Engineer: What are we starting from, and how does it sit?

The target is LptC, a periplasmic protein of the LPS export ABC transporter, from a Paludibacteraceae bacterium: MNLTRLNYRHAAATLGVAAVCVFASCSDGNQTVDSVTDRAKTPSLRALDVHTVISDSGVTRYRMNAGEWLVYDKAEEPYWDFPKGIHLEKFTPQLDIDAELRSKYAIYYDRKKFWELHDSVHAKNLNGEQFECKSLFWDETQELVFSDDTITIKQANKTIVGKGFKSNQSLTKYEIRNVMGVFPVSE

The starting design is a 63-residue minibinder: MSKIIINVNGKKIELKPKDEYADDGYLYEAEFDTPKGRVKLEFYIRDIFDLYLALEVIRRAFE

Modelled complex:
Amino acid sequence: MNLTRLNYRHAAATLGVAAVCVFASCSDGNQTVDSVTDRAKTPSLRALDVHTVISDSGVTRYRMNAGEWLVYDKAEEPYWDFPKGIHLEKFTPQLDIDAELRSKYAIYYDRKKFWELHDSVHAKNLNGEQFECKSLFWDETQELVFSDDTITIKQANKTIVGKGFKSNQSLTKYEIRNVMGVFPVSE
Amino acid sequence: MSKIIINVNGKKIELKPKDEYADDGYLYEAEFDTPKGRVKLEFYIRDIFDLYLALEVIRRAFE
């Protein structure tokens, strides 16, 4: 209970409850001159322990969990940086989780809707298949997940190692460009 | 519940959580100096969209 009491949010502009108390005090902005280069290299927003949902046009697309989220919206190509890695849970339109992705590092280009996942990338589909690689890319606009690196795919009864990977967003229909080995699981 | 820092014109502005929340979000407070005077703002943050709006509101406070 309770935020609705505080959210007489019609008192200020936009969605946030804003009460602007402006006093005529001399604010000494003793800052060095901001340059385009300095703004491009300084994040506009830094958040820790992020647990949120990502929605597009009011439709929830995925859940995002990150230890640190940096927003560089003044960069020439704006992006989000995740120096402590990312965990993404993709939803079907029925809001069931149909894929998970995680890595120790990630970048998201928010204009392009394009993820780069790097360093110990792990993914899982609803069939329990597991995907491991050094780098994985997710193009939300093309609805495509791909990698040019070596990928290991662990299935219930075998492990496939290959180079080059292309998949739908649920990781249920995929191609491997060059299969390097197929290894049965001992039972 | 995240620690949130917004950087505008080389200044770091922390959004401080208040001890009031609902199931879908939390109330945050920011208080900082601008060339036009001291400003105090409150934001209800439910998702990333609300964070972007907080960023833009704070930017406008320096304009």

Analyst: Every structure and binding outcome here is a computational prediction, not a measurement. The binder's Lys3, Ile5 and Asn7 form backbone hydrogen bonds with target Leu48, Arg46 and Ser44, pairing along a strand. On the binder's helix, Ile48, Leu51 and Tyr52 cover a hydrophobic patch that includes target Trp69, Val71 and Trp80. Further along, binder Arg59 makes a salt bridge with target Asp73.

Engineer: What does K18E/Y52R do?

Analyst: Predicted binding is weaker, and no reliable pose emerges. Binder Tyr52 lay against the hydrophobic patch, hydrogen bonding to target Trp80 and Asp110, while loop residue Lys18 had no consistent contact. Putting a charge on that patch is the likely problem, though the two mutations aren't separated.

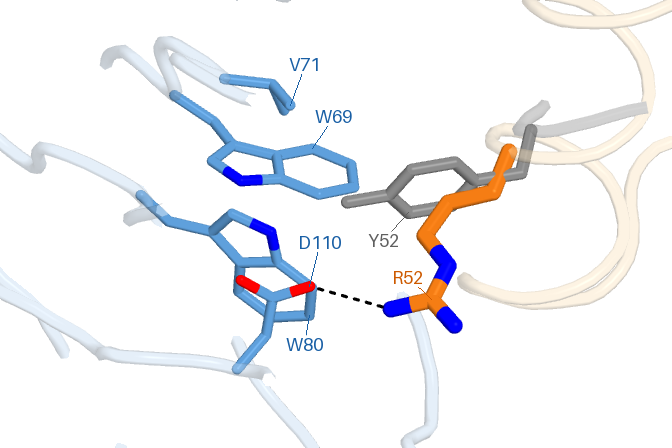
Y52R beside target Trp69, Val71, Trp80 and Asp110, with the old side chain gray, the new one orange and target residues blue. The close-ups each come from a single predicted structure, whose polar contacts are dashed; a bond that most other predictions lack is treated as absent in the text.

Engineer: And G10E/Y26R, in a loop and the third strand?

Analyst: That is a much better predicted binder, and it becomes the current lead. Binder Glu10 rests against target Asp34, where glycine made no lasting contact, and position 26 has no regular partner either way. The pose moves, and binder Tyr52 loses its bond to target Asp110. These contacts don't explain the gain.

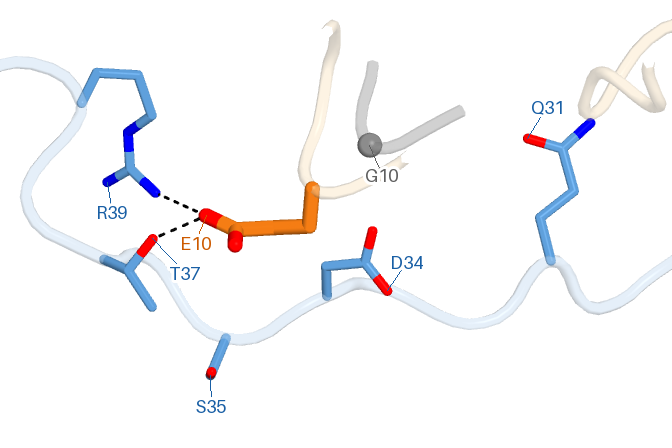
G10E with target Gln31, Asp34, Ser35, Thr37 and Arg39.

Engineer: On that lead, what about S2D/E10Y/L41Y/R59T?

Analyst: Predicted affinity falls sharply, with no dependable pose. Binder Ser2 had hydrogen bonded to target Asp49, so an aspartate there could be repelled. Threonine also cannot keep binder Arg59's salt bridge, and Glu10 is replaced, while Leu41 had no stable contact. The blame can't be assigned to one mutation.

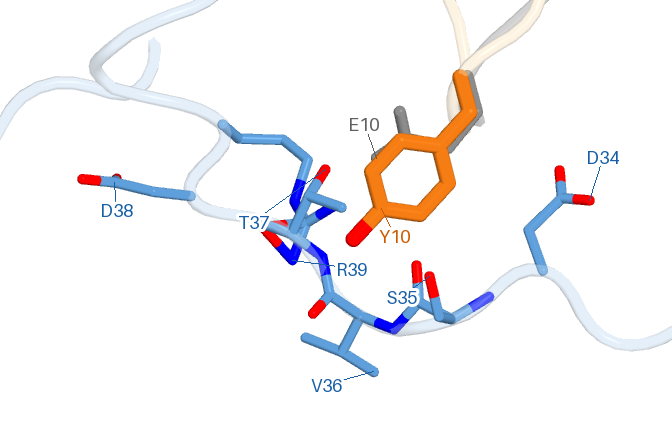
E10Y overlaid on the earlier pose, near target Asp34, Ser35, Thr37 and Arg39.

Engineer: How does E10N/P35D/R38Y/E42I fare?

Analyst: The predicted effect is strongly negative, and the binder's placement is uncertain. In the lead, binder Glu10 touches target Asp34, Pro35 touches target Gln31, and Arg38 grazes target Phe23 and Ser25. Binder Glu42 has no consistent partner. Those contacts are peripheral, so a disturbed binder fold is another possibility.

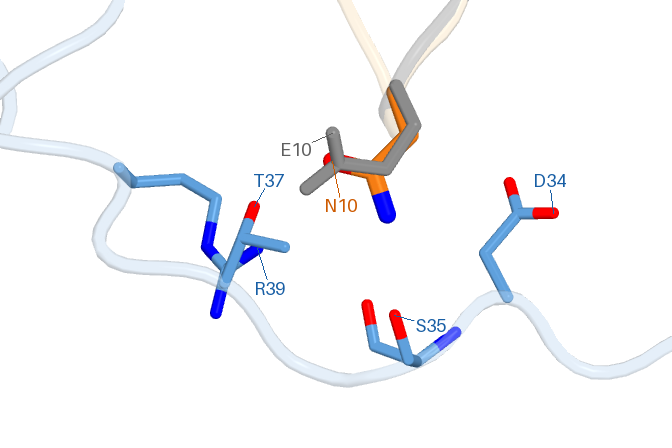
E10N superimposed on the earlier pose, with target Asp34, Ser35, Thr37 and Arg39.

Engineer: What happens with D24T/P35T/V39F/K40A?

Analyst: The modelled interface deteriorates. As the pose shifts, binder positions 35 and 39 lose their touches on target Gln31 and Phe23. Binder Ala40 only brushes target Leu3 and Thr4, and position 24 still has no lasting contact. Such small differences leave the cause unclear.

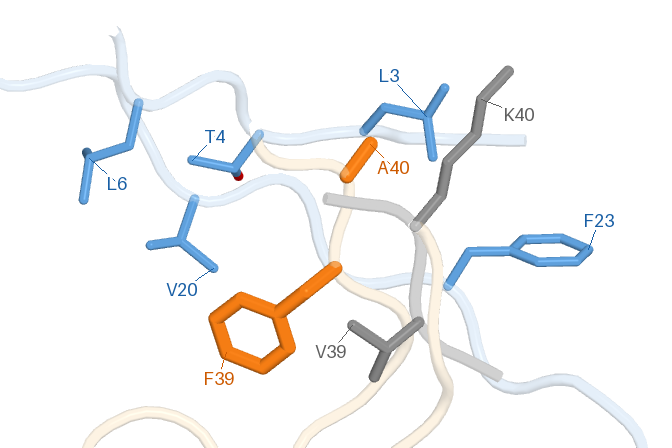
V39F and K40A with target Leu3, Thr4, Leu6, Val20 and Phe23.

Engineer: And K3H/I5H/R38Y/A61K?

Analyst: It is a far poorer predicted binder. Binder His3 still leans on target Leu48 but lacks lysine's backbone bond to it, while His5 keeps the bond to target Arg46. Binder Tyr38 and Lys61 find no steady partner. Histidine favors strands less than isoleucine does, so the paired edge may suffer, but no mutation is isolated.

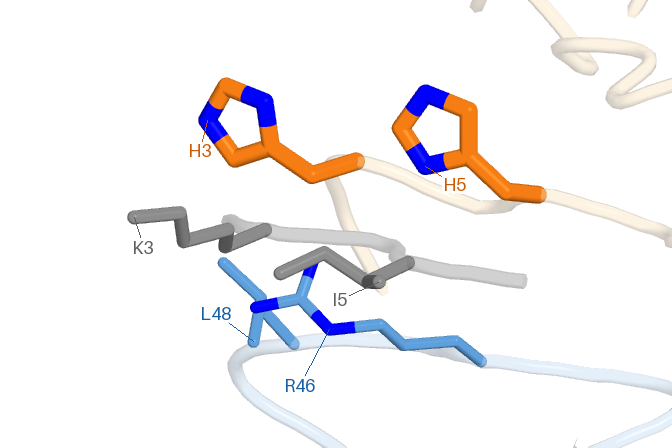
K3H and I5H alongside target Arg46 and Leu48.

Engineer: What does Y52L do by itself?

Analyst: Predicted affinity rises, making this variant the current lead. Binder Leu52 keeps contact with target Trp69 and Val71 but gives up tyrosine's packing and hydrogen bond with target Trp80. In the adjusted pose, binder Phe49 reaches target Ile54, although Lys3 loses its backbone bond. A smaller nonpolar side chain probably lets the helix settle better.

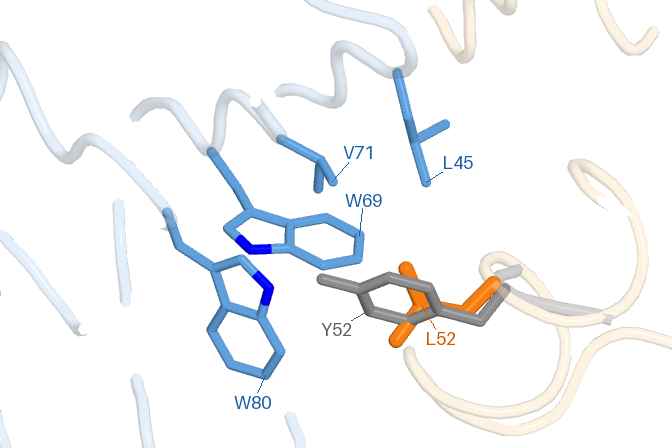
Y52L with target Leu45, Trp69, Val71 and Trp80, the old binder overlaid on the new pose.

Engineer: How about S2A/I48A?

Analyst: Predicted binding is much weaker. Binder Ile48 packed against target Thr52, Met64, Trp69 and Trp80, whereas alanine packs only on Trp69, with a backbone bond to Thr52. Binder Ala2 loses serine's backbone bond to target Leu48, though Lys3 regains its own, and the binder's Phe49 leaves target Ile54. I suspect the lost hydrophobic bulk, but this pair alone can't establish that.

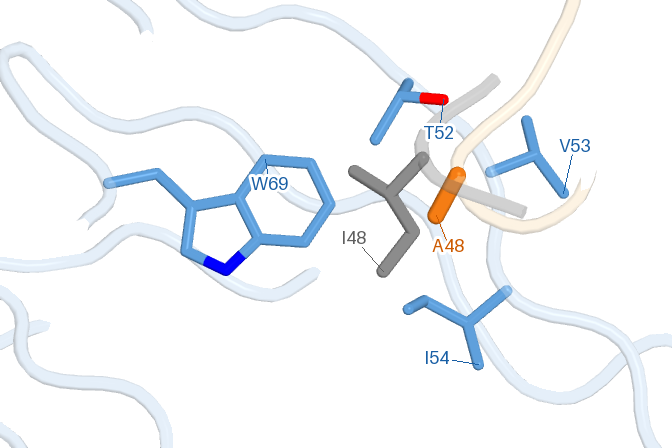
I48A with target Thr52, Val53, Ile54 and Trp69, the old binder placed on the new pose.

Engineer: What about T34A, in a binder loop?

Analyst: The predicted effect is neutral, so the lead stays. The pose moves, but neither side chain has a consistent contact with the target.

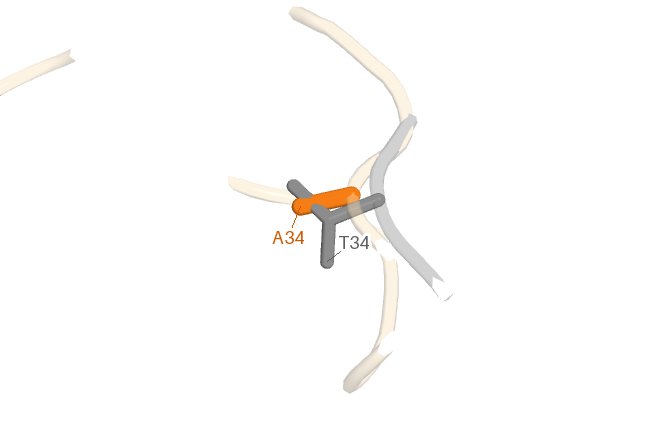
T34A with the old binder overlaid on the new pose and no target residue near enough to draw.

Engineer: And L51F, on the helix?

Analyst: The modelled interface deteriorates badly, leaving no trustworthy pose. Binder Leu51 sat against target Trp69. Phenylalanine is also hydrophobic, so its larger, rigid ring probably doesn't fit the space.

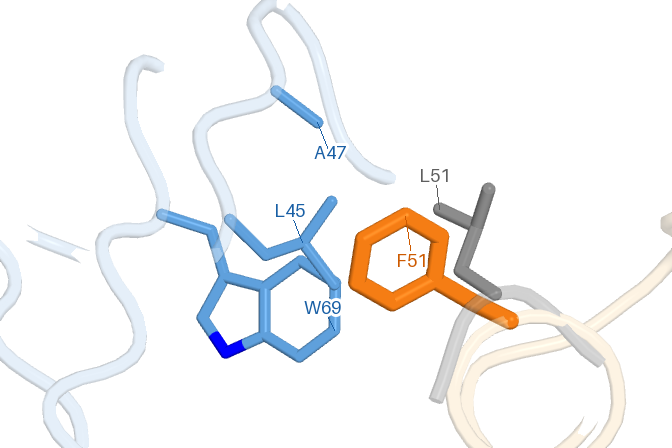
L51F superimposed on the earlier pose, beside target Leu45, Ala47 and Trp69.

Engineer: What comes of I4Y/N7Y/K40S/V57Y?

Analyst: Predicted affinity is about level, and the mutations aren't kept. Binder Tyr4 packs on target Ala47, which isoleucine only skimmed, Tyr57 reaches target Leu6, and Ser40 has no regular partner. Binder Tyr7 loses asparagine's hydrogen bond to target Pro43 but retains the backbone pairing with Ser44. The added packing brings no net gain.

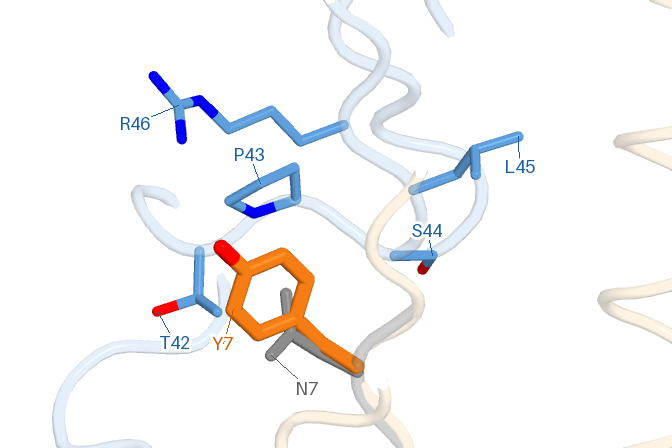
N7Y with target Thr42 through Arg46, the old binder overlaid on the new pose.

Engineer: And N7Q/L55E?

Analyst: Predicted affinity drops steeply. Binder Gln7 also keeps the backbone pairing and loses the bond to target Pro43. Binder Glu55 lies on target Ser44 as leucine did, but brings a negative charge near target Asp73. Binder Arg59 then loses its bonds to both. Since the previous variant tolerated losing the Pro43 bond, repulsion from Glu55 is the likelier cause.

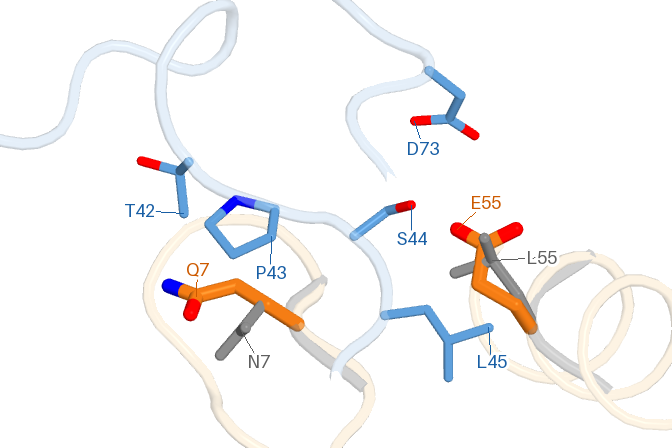
N7Q and L55E with target Pro43, Ser44 and Asp73, the old binder placed on the new pose.

Engineer: What does R38N/R59W give?

Analyst: A much poorer predicted binder. Binder Arg59 bonded to target Ser44 and Asp73, while tryptophan instead lies against target Arg39 and Lys74. Binder position 38 has no lasting contact before or after. That points tentatively to a bulky ring being a poor substitute at this polar site.

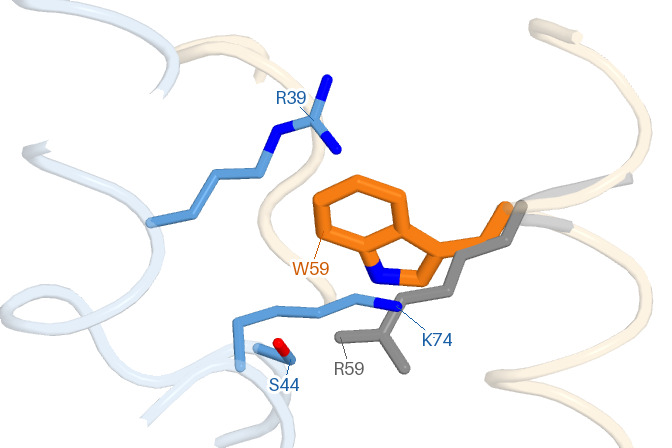
R59W near target Arg39, Ser44 and Lys74, with the old binder overlaid on the new pose.

Engineer: And L41R/R46K/R59Q/A61L?

Analyst: The modelled interface improves, and this becomes the current lead. Binder Gln59 hydrogen bonds to target Asp73, giving up arginine's salt bridge and Ser44 bond but removing a positive charge near target Lys74. Binder Lys46 just reaches target Thr52, while Arg41 and Leu61 make no steady contact. With the shift, binder Leu52 gains target Trp80, and binder Glu56 no longer sits near Asp73. Less repulsion may help, but the credit belongs to the set.

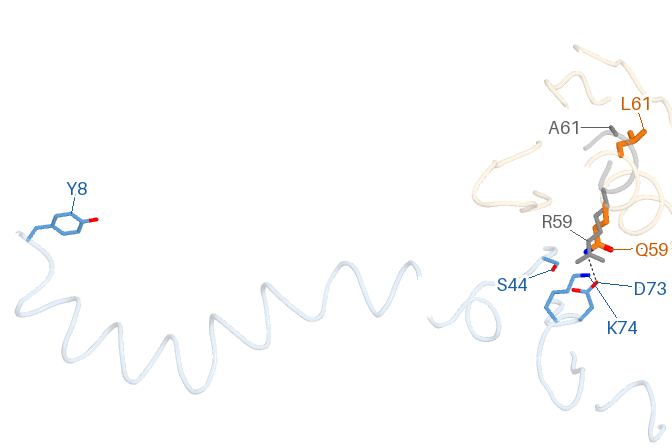
R59Q and A61L with target Tyr8, Ser44, Asp73 and Lys74.

Engineer: How does L51V compare?

Analyst: Predicted binding is essentially unchanged, so leucine stays. Both side chains pack on target Leu45 and Trp69, and the shifted pose brings binder Met1 against target Ala47 and Asp49. This spot seems to accept a smaller aliphatic residue more readily than a ring.

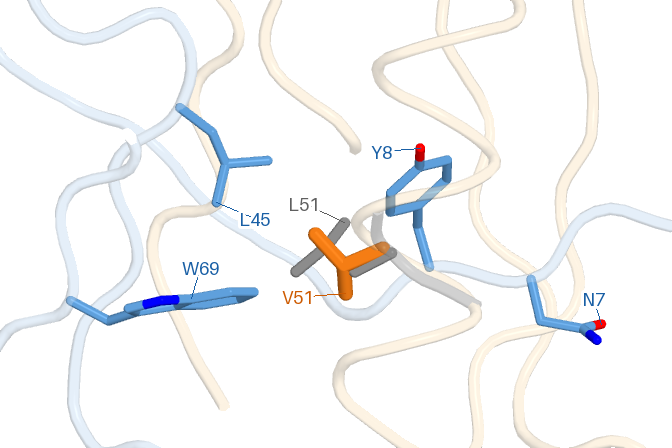
L51V with target Asn7, Tyr8, Leu45 and Trp69, the old binder placed on the new pose.

Engineer: What about L52F?

Analyst: The predicted effect is large and negative. Phenylalanine touches the same target residues as leucine: Trp69, Val71 and Trp80. However, binder Ile48 loses target Met64 and binder Phe49 loses target Ile54, despite small gains along the strand. The ring may prop its neighbors away, which would also fit leucine outperforming tyrosine.

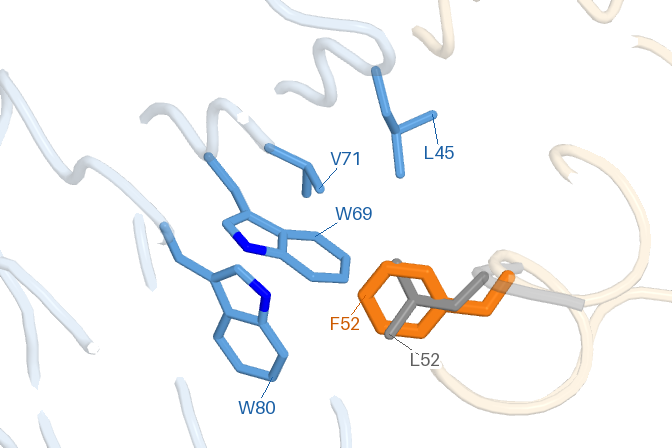
L52F beside target Leu45, Trp69, Val71 and Trp80.

Engineer: And S2A alone?

Analyst: Predicted affinity holds steady, and the lead is retained. Binder Ala2 loses serine's hydrogen bond to target Asp49 but keeps the backbone bond to target Leu48. The hydroxyl looks dispensable, which implicates I48A in the earlier pair, although that was on a different lead.

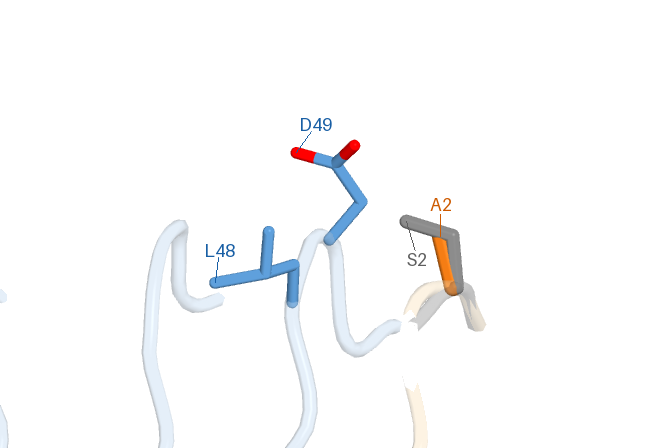
S2A with target Leu48 and Asp49, the old binder overlaid on the new pose.

Engineer: Which design is best overall?

Analyst: The one carrying G10E/Y26R/L41R/R46K/Y52L/R59Q/A61L. It is a far better predicted binder than the start, with a confidently modelled interface.

Its sequence is: MSKIIINVNEKKIELKPKDEYADDGRLYEAEFDTPKGRVKREFYIKDIFDLLLALEVIQRLFE

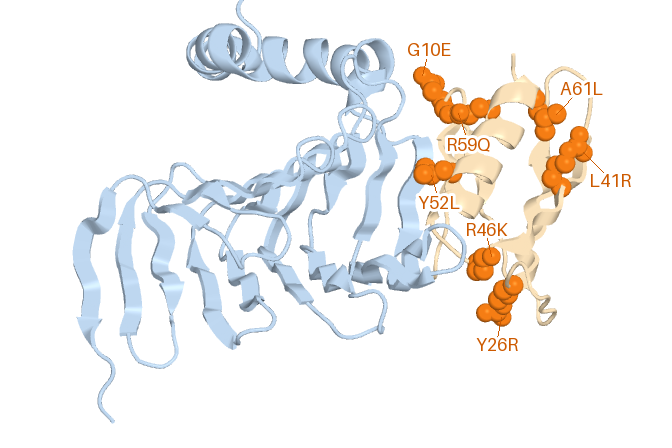
The final complex, with the target pale blue, the binder pale orange and side chains that differ from the start as orange spheres.

Engineer: So what does this target want from a binder?

Analyst: The predictions favor a paired strand beside a snug hydrophobic helix. Binder positions 2, 5 and 7 supply backbone bonds to target Leu48, Arg46 and Ser44. Some side-chain variation is tolerated there, though the variant with histidines at 3 and 5 fares poorly.

On the helix, binder Ile48, Phe49, Leu51 and Leu52 cover the patch around target Ile54, Met64, Trp69, Val71 and Trp80. The models prefer isoleucine's bulk at 48, leucine or valine at 51, and leucine at 52. Avoid rings at 51 and 52, and probably charge at 52.

Near target Asp73 and Lys74, they favor an uncharged residue at binder position 55 and a polar hydrogen-bond donor, such as glutamine, at 59. Glutamate at 55 and tryptophan at 59 look best avoided, though both appear only alongside other mutations.